# Editing a nanobody against gas vesicle protein GvpG

The target is gas vesicle protein GvpG from Brockia lithotrophica.

Target sequence, numbered from 1 along the chain: MDAGTSDSIFYVRELLARFGARIYLGKRQWELEWMEEELDELFESGLILREEYLKAKRILSRELRELAHTSDVSESPAEGE

Starting nanobody, numbered sequentially in the same way: QVQLQESGGGLVQAGGSLRLSCAASGRTFSTYAMGWFRQAPGKEREFVAAVSRRGRLTYNADSVKGRFTISRDNAKNTVSLQMNSLKPEDTAVYYCAAMRFLSLDGNQADYWGQGTQVTVSS

A model of the two together, with the target as the first chain:
């Protein structure tokens, strides 16, 4: 099984890359937020399947939650994701 | 076809402010992410700031964070760059760009404006 096949940020990056969306903004939080914006636009434009969209959204939501816990770990206890 | 026209450039003293504007004409402005890039003489064009298609998300290059603010008005088909606390290192030709999908690689924008010169003196 490929590392990027089912539940990895690589799935989302490859999906976006099919449309030329290569997102590197210098901060992981901002990259994830922009990736989600681009994903929403692709879906609303009819360029990706609902199945692809829902999977990518779930992955991005998880990554954003994990990043938020990392950003807050030094200041508060966080439930892991 | 999208046509982009920048305005607002000029000469300003270090610490000063300028507001650049980019007017878009032609096809639907709201289907493009918009960005500002700049190029100083002898240097490669570099990313400055970007705004998503709906205007919900904005990002700035590290070199301009806290000083520059990008915004867009889809009703008026414009994108703006408010530049505060200008430094001589900000001297460059500033280009407005339209991108179907955001790319910080300056070689992949679909449409470019003609550029507006910003010169920041000491």
């Amino acid at each position: 099984m490929d590392a990027g096949t089912s539940d990895s940020i690589f799935y989302v990056r490859e999906l976006l890359a099919r449309f030329g969306a290569r997102i590197y903004l210098g901060k992981r939080q901002w990259e994830l937020e922009w990736m989600e914006e681009e994903l929403d636009e692709l879906f609303e434009s009819g360029l990706i399947l609902r199945e692809e969209y829902l999977k990518a959204k779930r992955i991005l939501s998880r990554e954003l939650r994990e990043l938020a816990h990392t950003s807050d770990v030094s200041e508060s206890p966080a439930e892991g994701e | 076809q999208v046509q982009l026209q920048e305005s607002g450039g000029g000469l300003v003293q270090a610490g000063g402010s300028l507001r650049l504007s980019c007017a878009a004409s032609g096809r639907t402005f709201s289907t493009y992410a918009m960005g500002w890039f700049r190029q100083a003489p002898g240097k490669e064009r570099e990313f400055v700031a970007a705004v998503s298609r709906r205007g919900r998300l904005t990002y700035n290059a590290d070199s301009v964070k806290g000083r520059f603010t990008i915004s867009r008005d889809n009703a008026k088909n414009t994108v703006s760059l408010q530049m505060n606390s200008l430094k001589p290192e900000d001297t460059a030709v500033y280009y407005c760009a339209a991108m179907r999908f955001l790319s910080l690689d300056g070689n992949q924008a679909d449409y470019w404006g003609q550029g507006t010169q910003v010169t920041v003196s000491s």

Everything said here about binding, from the structures to the outcome of each edit, is computed by structure prediction, and none of it has been measured in a laboratory.

Round 1. The first edits are L102F and L104P, both in CDR3 of the nanobody. Leu102 packs against Leu25 and Trp34 of the target, and Leu104 also rests on Leu25. Swapped into the working design, the L102F and L104P pair is predicted to boost binding to the target. Phe102 now reaches Ile23, Leu25, Trp34 and Glu38, and its backbone hydrogen-bonds to Glu38, while Pro104 makes only light contact with Arg22, Tyr24 and Leu25. A likely reason is that the larger aromatic ring covers more of the greasy surface, though the pair cannot show how much each edit contributes. Both are carried forward.

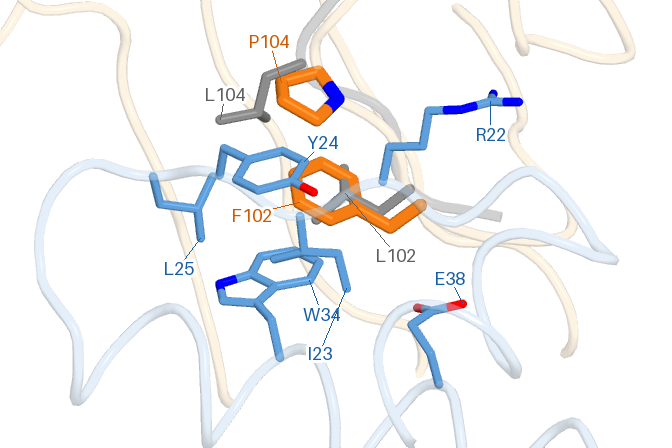
L102F and L104P, with the old side chains in gray, the new ones in orange and target residues including Ile23, Leu25, Trp34 and Glu38 in blue. Here and below, any dashes link polar atoms that lie close in one sampled model; the text counts only contacts that most of the models share.

Round 2. The next edit is A33T, in CDR1. Ala33 has no steady contact with the target. Predicted effect on affinity, A33T: strongly beneficial. Thr33 packs against Trp34, a large aromatic residue on a target helix. Threonine is only a little bigger than alanine, but that extra size probably lets it meet the tryptophan where alanine falls short. The edit joins the working design.

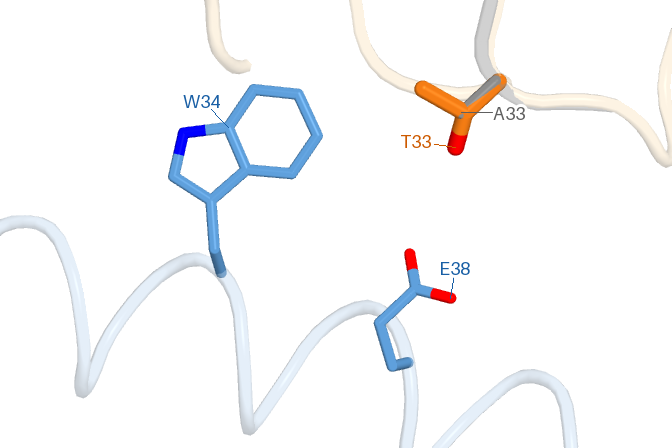
A33T beside Trp34 and Glu38 of the target.

Round 3. Two CDR2 edits come together, S52R and T58I. Ser52 packs against the target's Trp34, and Thr58 just grazes the same residue. Variant S52R plus T58I: predicted affinity, a large loss. The model does not settle on a placement for either new side chain, so there are no new contacts to read and no way to divide the blame. One possibility is that arginine is simply too bulky for a spot where a small serine sits against Trp34. The working design keeps Ser52 and Thr58.

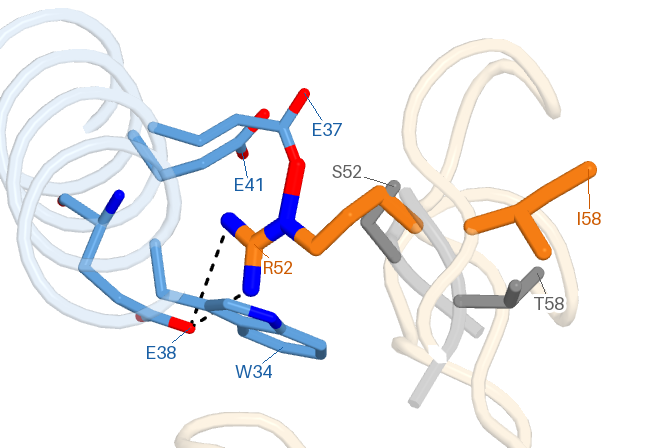
S52R and T58I near Trp34, Glu37, Glu38 and Glu41 of the target.

Round 4. The edit is N107S, in CDR3. Asn107 has no steady contact with the target. If the nanobody is given N107S, the model expects it to bind the target worse. Ser107 has no steady contact either, so the interface does not explain the result. An effect on the shape of the CDR3 loop is conceivable, but nothing here shows it. Asn107 stays.

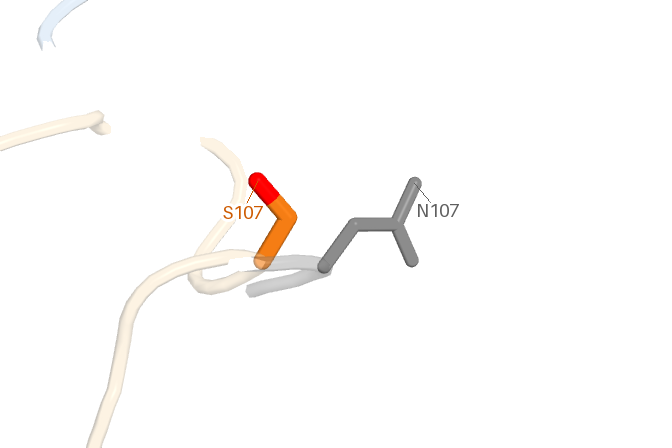
N107S in CDR3, with no target residue close enough to be drawn.

Round 5. The edit is F101H, also in CDR3. In the working design, Phe101 packs among Phe19, Glu41, Leu42 and Leu47 of the target, a largely greasy setting. From what the model says, F101H likely diminishes binding, and by a wide margin. His101 has no reliable predicted position. Histidine keeps an aromatic ring but is more polar than phenylalanine, which probably makes it a poorer partner for Phe19 and the two leucines. Phe101 is retained.

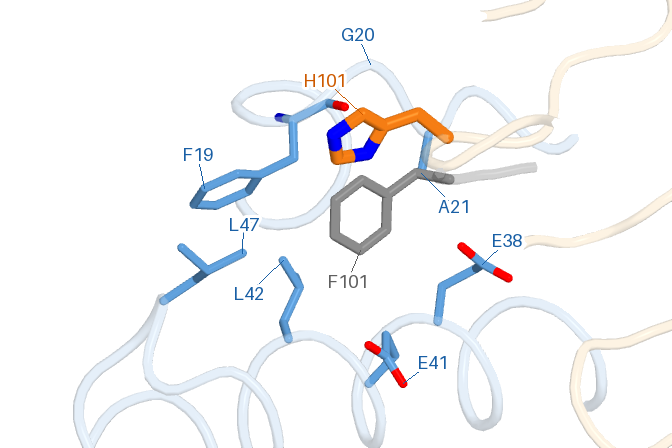
F101H, with the variant laid onto the earlier design's pose, near Phe19, Glu41, Leu42 and Leu47 of the target.

Round 6. The edit is L57H, in CDR2. Leu57 packs against Glu33, Trp34 and Glu37, which lie along one target helix. Swapped into the working design, the L57H change is predicted to impair binding to the target severely. His57 hydrogen-bonds to Glu33 and still packs on Glu33 and Trp34, but it no longer packs on Glu37. Elsewhere, the nanobody's Ser52 gains a hydrogen bond to Glu37 and Arg54 a salt bridge with Asp40, while Arg53 loses its salt bridge with Glu41 and Gln108 its contact with Gly20. The new polar contacts apparently do not repay what leucine's greasy side chain and its neighbors provided. Leu57 remains.

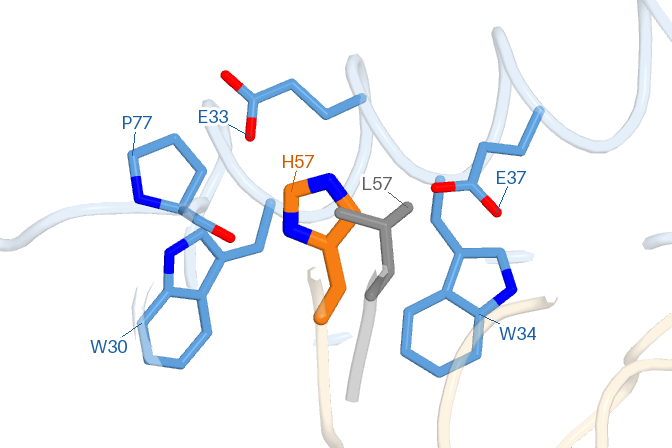
L57H against Trp30, Glu33, Trp34 and Glu37 of the target.

Round 7. The same position is edited again, this time as L57W. The leucine being replaced still packs on Glu33, Trp34 and Glu37. Predicted effect on affinity, L57W: strongly detrimental. Trp57 does find partners, packing on Trp30, Glu33, Trp34 and Pro77. Around it, however, the nanobody's Arg56 loses its salt bridge with Glu37, Tyr59 its packing on Trp30, and Arg100 its packing on Glu41. The likely reason is size: a side chain this large seems to gain its own contacts at its neighbors' expense. Leu57 stays in place.

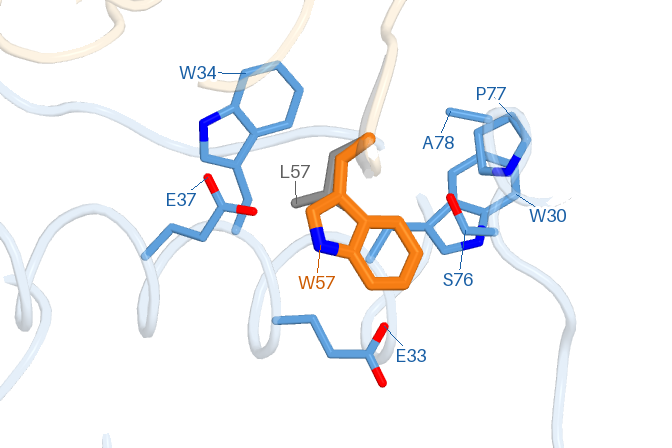
L57W, with the old binder laid onto the new pose, near Trp30, Glu33, Trp34 and Pro77 of the target.

Round 8. The edit is F102L, which restores the original leucine at this CDR3 position while Pro104 stays. Phe102 packs on Leu25 and Trp34, and its backbone hydrogen-bonds to Glu38. Variant F102L: predicted affinity, a large loss. Leu102 has no dependable predicted placement. Leucine is greasy too, but it is smaller and has no aromatic ring, so it probably covers Leu25 and Trp34 less well. This round tests position 102 alone, and it suggests that Phe102 matters in a design that carries Pro104. The phenylalanine is kept.

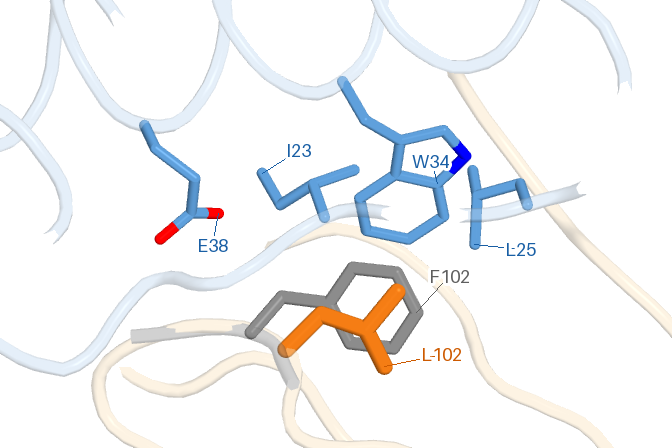
F102L, with the variant laid onto the earlier design's pose, near Ile23, Leu25, Trp34 and Glu38 of the target.

Round 9. The edit is R100L, at the start of the CDR3 contact region. Arg100 forms a salt bridge with the target's Glu41, packs against it, and hydrogen-bonds to Ser45. If the nanobody is given R100L, it will likely bind the target much worse, according to the model. No trustworthy position emerges for Leu100. Leucine has no charge to pair with Glu41 and cannot hydrogen-bond to Ser45 through its side chain, which is the probable cause. Arg100 is retained.

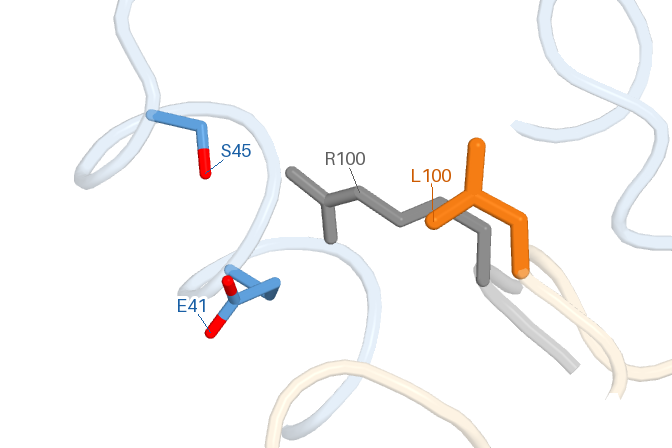
R100L beside Glu41 and Ser45 of the target.

Round 10. The edit is P104D, in CDR3. Pro104 packs on the target's Leu25. From what the model says, P104D likely diminishes binding, again by a large amount. The model cannot place Asp104 with any certainty. A charged side chain is a poor match for a greasy leucine, and that mismatch may be the reason. Pro104 stays.

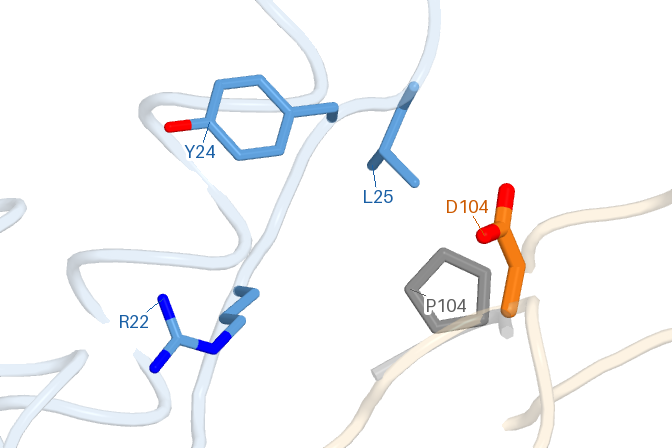
P104D, with the variant laid onto the earlier design's pose, near Arg22, Tyr24 and Leu25 of the target.

Round 11. The edit is Q108R, near the end of CDR3. Gln108 packs on Gly20, in a target loop. Swapped into the working design, the Q108R change is predicted to boost binding to the target. The side chain of Arg108 hydrogen-bonds to the backbone of Gly20. It also lies close to Arg22 of the target, which carries the same charge and should count against it. The gain probably reflects the new hydrogen bond outweighing that repulsion. Arg108 is carried forward.

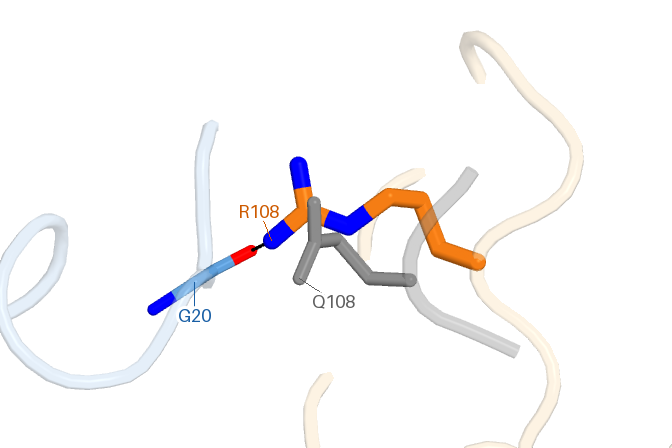
Q108R beside Gly20 of the target.

Round 12. Position 101 is edited once more, as F101Y. Phe101 still sits among Phe19, Glu41, Leu42 and Leu47. Predicted effect on affinity, F101Y: strongly detrimental. Tyr101 is left without a clear predicted position. Tyrosine is phenylalanine with one added hydroxyl group, so the likely problem is a polar group arriving in a mostly greasy setting. Phe101 remains.

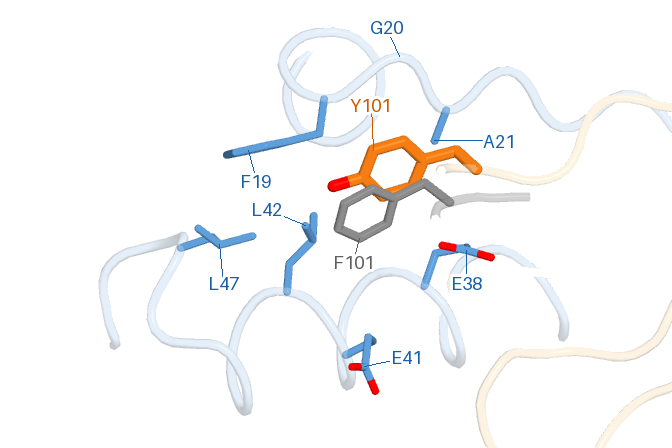
F101Y near Phe19, Glu41, Leu42 and Leu47 of the target.

Round 13. The edit is T58D, in CDR2. Thr58 makes only slight contact with Trp34. Variant T58D: predicted affinity, a large loss. Asp58 touches Trp34 just as lightly, so the differences lie elsewhere in the nanobody. Thr33 exchanges its packing on Trp34 for a hydrogen bond to Glu38, and Ser52 gains one to Glu37, but Arg53 loses its salt bridge with Glu41 and Phe101 its packing on Leu47. A new negative charge facing a surface rich in glutamates is a plausible cause. Thr58 is kept.

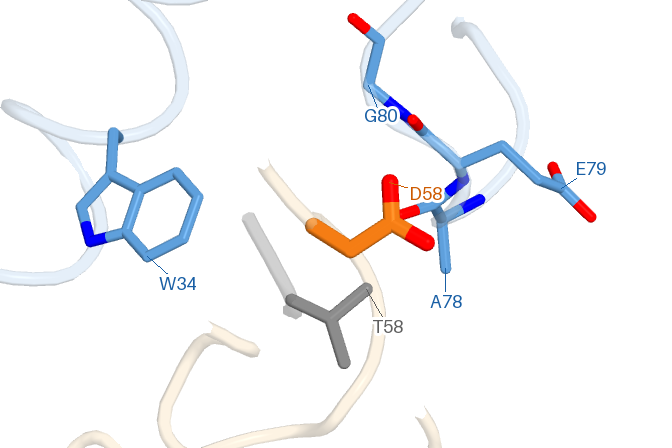
T58D near Trp34, Ala78, Glu79 and Gly80 of the target.

Round 14. Two edits arrive together, R53A in CDR2 and F101W in CDR3. Arg53 forms salt bridges with Glu38 and Glu41 and packs on Glu41, while Phe101 packs on Phe19, Glu41, Leu42 and Leu47. If the nanobody is given R53A and F101W, the model expects it to bind the target about equally well. The whole pose shifts. Ala53 keeps some packing on Glu41, and Trp101 moves to Arg22 and Tyr24. Arg100 loses all its contacts with Glu41 and Ser45, while Ser30 and Thr31 in CDR1 take up new ones with Glu41. These exchanges may roughly cancel, but the pair cannot show what either edit does alone. Neither is adopted.

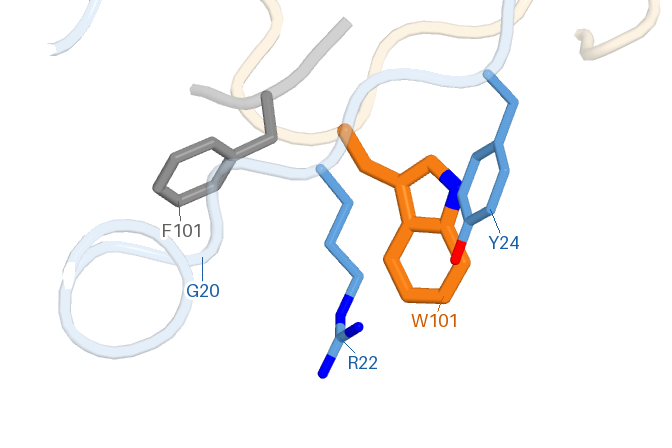
F101W, with the old binder laid onto the new pose, near Gly20, Arg22 and Tyr24 of the target.

Round 15. The edits are F102P and R108K, both in CDR3. Phe102 packs on Leu25, Trp34 and Glu38 and hydrogen-bonds to Glu38 through its backbone. The side chain of Arg108 hydrogen-bonds to the backbone of Gly20. From what the model says, F102P with R108K likely diminishes binding greatly. Neither new residue is placed with confidence. Proline is smaller than phenylalanine and lacks an aromatic ring, which may well contribute, but the share due to lysine is unknown. Phe102 and Arg108 both stay.

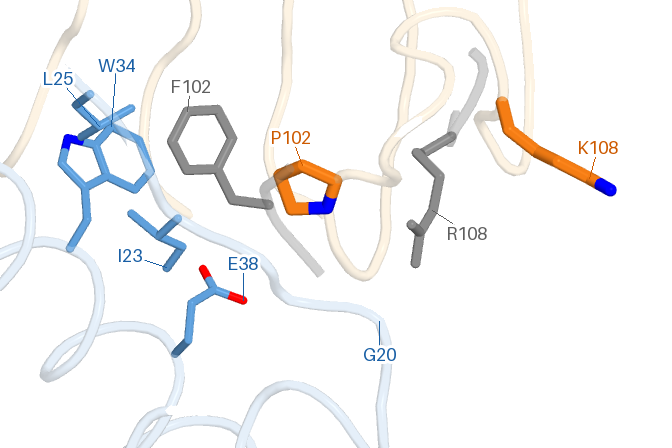
F102P and R108K, with the variant laid onto the earlier design's pose, near Gly20, Leu25, Trp34 and Glu38 of the target.

Round 16. The edits are L57S in CDR2 and R100F in CDR3. Leu57 packs on Glu33, Trp34 and Glu37, and Arg100 holds Glu41 by a salt bridge and Ser45 by a hydrogen bond. Swapped into the working design, the L57S and R100F pair is predicted to impair binding to the target severely. The model finds no firm position for either residue. Serine offers little greasy surface and phenylalanine has no charge for Glu41, so either loss could be responsible. Leu57 and Arg100 are retained.

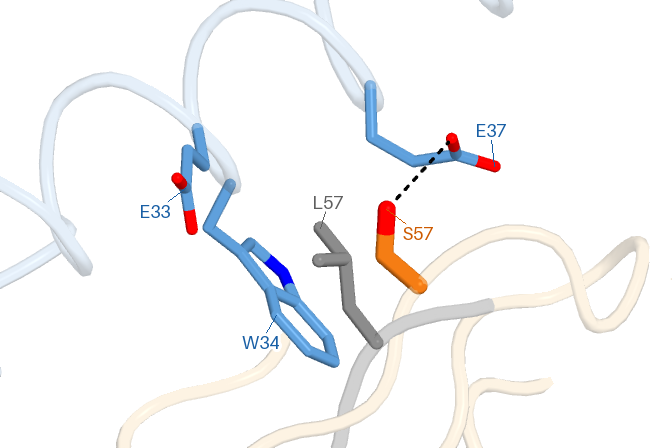
L57S near Glu33, Trp34 and Glu37 of the target.

Round 17. The edit is F101L. Phe101 keeps the same target neighbors as before: Phe19, Glu41, Leu42 and Leu47. Predicted effect on affinity, F101L: strongly detrimental. Leu101 has no settled predicted position. Leucine is greasy but smaller and not aromatic, so it probably fills this site less completely. Phe101 stays.

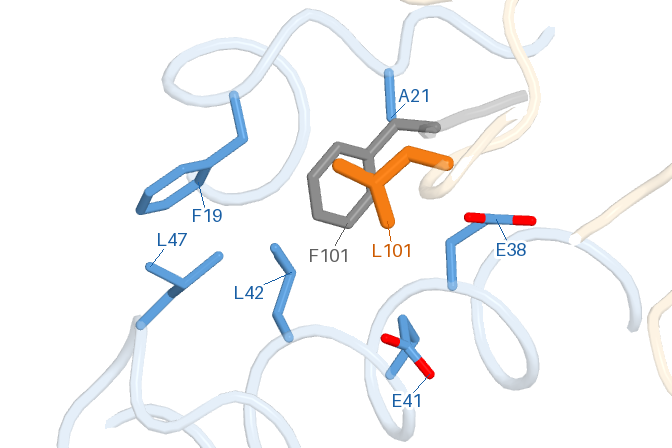
F101L near Phe19, Glu41, Leu42 and Leu47 of the target.

Round 18. The edits are T31Y in CDR1 and R53N in CDR2. Thr31 only brushes Glu41, whereas Arg53 bridges to both Glu38 and Glu41. Variant T31Y plus R53N: predicted affinity, a loss. The pose shifts again. Tyr31 packs on Glu41, Ser45 and Leu47, and Asn53 packs on Glu38. Ser30, Thr33 and Ser52 gain hydrogen bonds to Glu41, Trp34 and Glu37 in turn, but Arg100 loses every contact with Glu41 and Ser45. Losing charge pairs at both arginines is a likely cost, although the two edits cannot be judged separately. Thr31 and Arg53 remain.

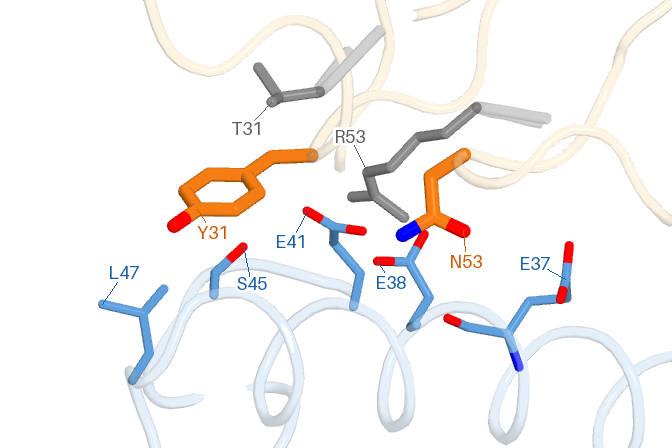
T31Y and R53N near Glu38, Glu41, Ser45 and Leu47 of the target.

Round 19. The edits are S52Q in CDR2 and P104Y in CDR3. Ser52 packs on Trp34, and Pro104 packs on Leu25. If the nanobody is given S52Q and P104Y, it will likely bind the target much worse, the model suggests. Gln52 packs on both Trp34 and Glu37, while Tyr104 packs on Arg22 and Tyr24 and hydrogen-bonds to Arg22, backbone to backbone. Phe102 loses its packing on Glu38. With so many contacts gained, the contacts alone do not account for the size of the drop. Ser52 and Pro104 stay.

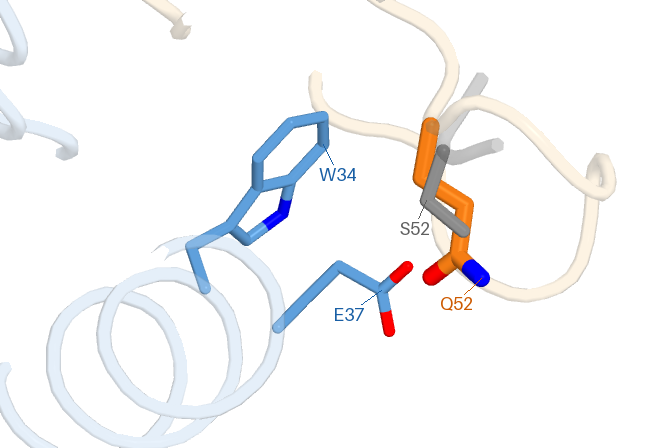
S52Q near Trp34 and Glu37 of the target.

The best design is therefore the one reached in round 11, carrying A33T, L102F, L104P and Q108R. It is predicted to bind far better than the starting nanobody, and its modelled interface is held with moderate confidence.

Final nanobody: QVQLQESGGGLVQAGGSLRLSCAASGRTFSTYTMGWFRQAPGKEREFVAAVSRRGRLTYNADSVKGRFTISRDNAKNTVSLQMNSLKPEDTAVYYCAAMRFFSPDGNRADYWGQGTQVTVSS

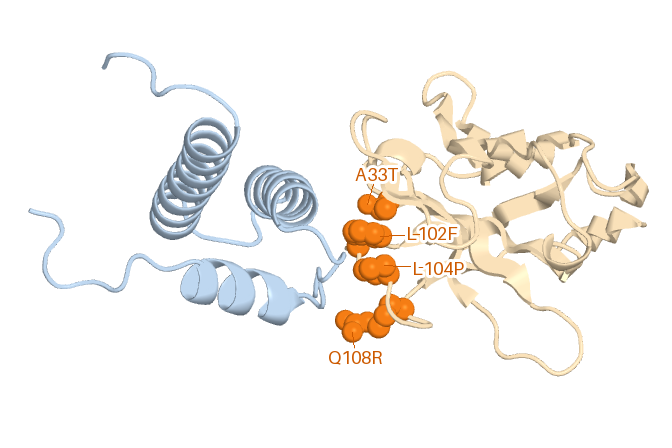
The whole final complex, with the target in pale blue, the nanobody in pale orange and the side chains that differ from the start as orange spheres.

What this target wants from a binder, as far as the predictions go, is a mix of greasy aromatic contact and positive charge. Its helices present Trp34 beside a row of glutamates, and its loops add Leu25 and Leu47.

In CDR3, the predictions favor phenylalanine at 101, against Phe19, Leu42 and Leu47. Histidine, tyrosine and leucine all fare much worse there, and tryptophan holds level only alongside R53A and in a shifted pose. Phenylalanine is also favored at 102, where leucine alone costs a great deal. Arginine at 100 suits Glu41 and Ser45, and replacing it with leucine is costly. Proline at 104 is favored over aspartate, while the tyrosine result is clouded by its partner edit. Arginine at 108 improves on glutamine by reaching the backbone of Gly20.

In CDR2, position 57 favors a mid-sized greasy side chain: histidine is too polar and tryptophan probably too large. Arg53 pairs with Glu38 and Glu41, but it has been replaced only in combination, so its own worth is uncertain. Small Ser52 is likewise untested alone. Arg56, which bridges to Glu37, and Tyr59, which packs on Leu25, Trp30 and Trp34, look useful but have not been varied. In CDR1, threonine at 33 is favored over alanine for its contact with Trp34.

The predictions advise against adding negative charge near the glutamates, as at position 58, and against trading greasy contacts for polar ones at 57 and 101. They also caution against judging an edit by its own new contacts, since several side chains find partners while the design as a whole is predicted to bind worse. Asn107 is a reminder that a residue with no steady contact can still matter, for reasons the contacts do not show.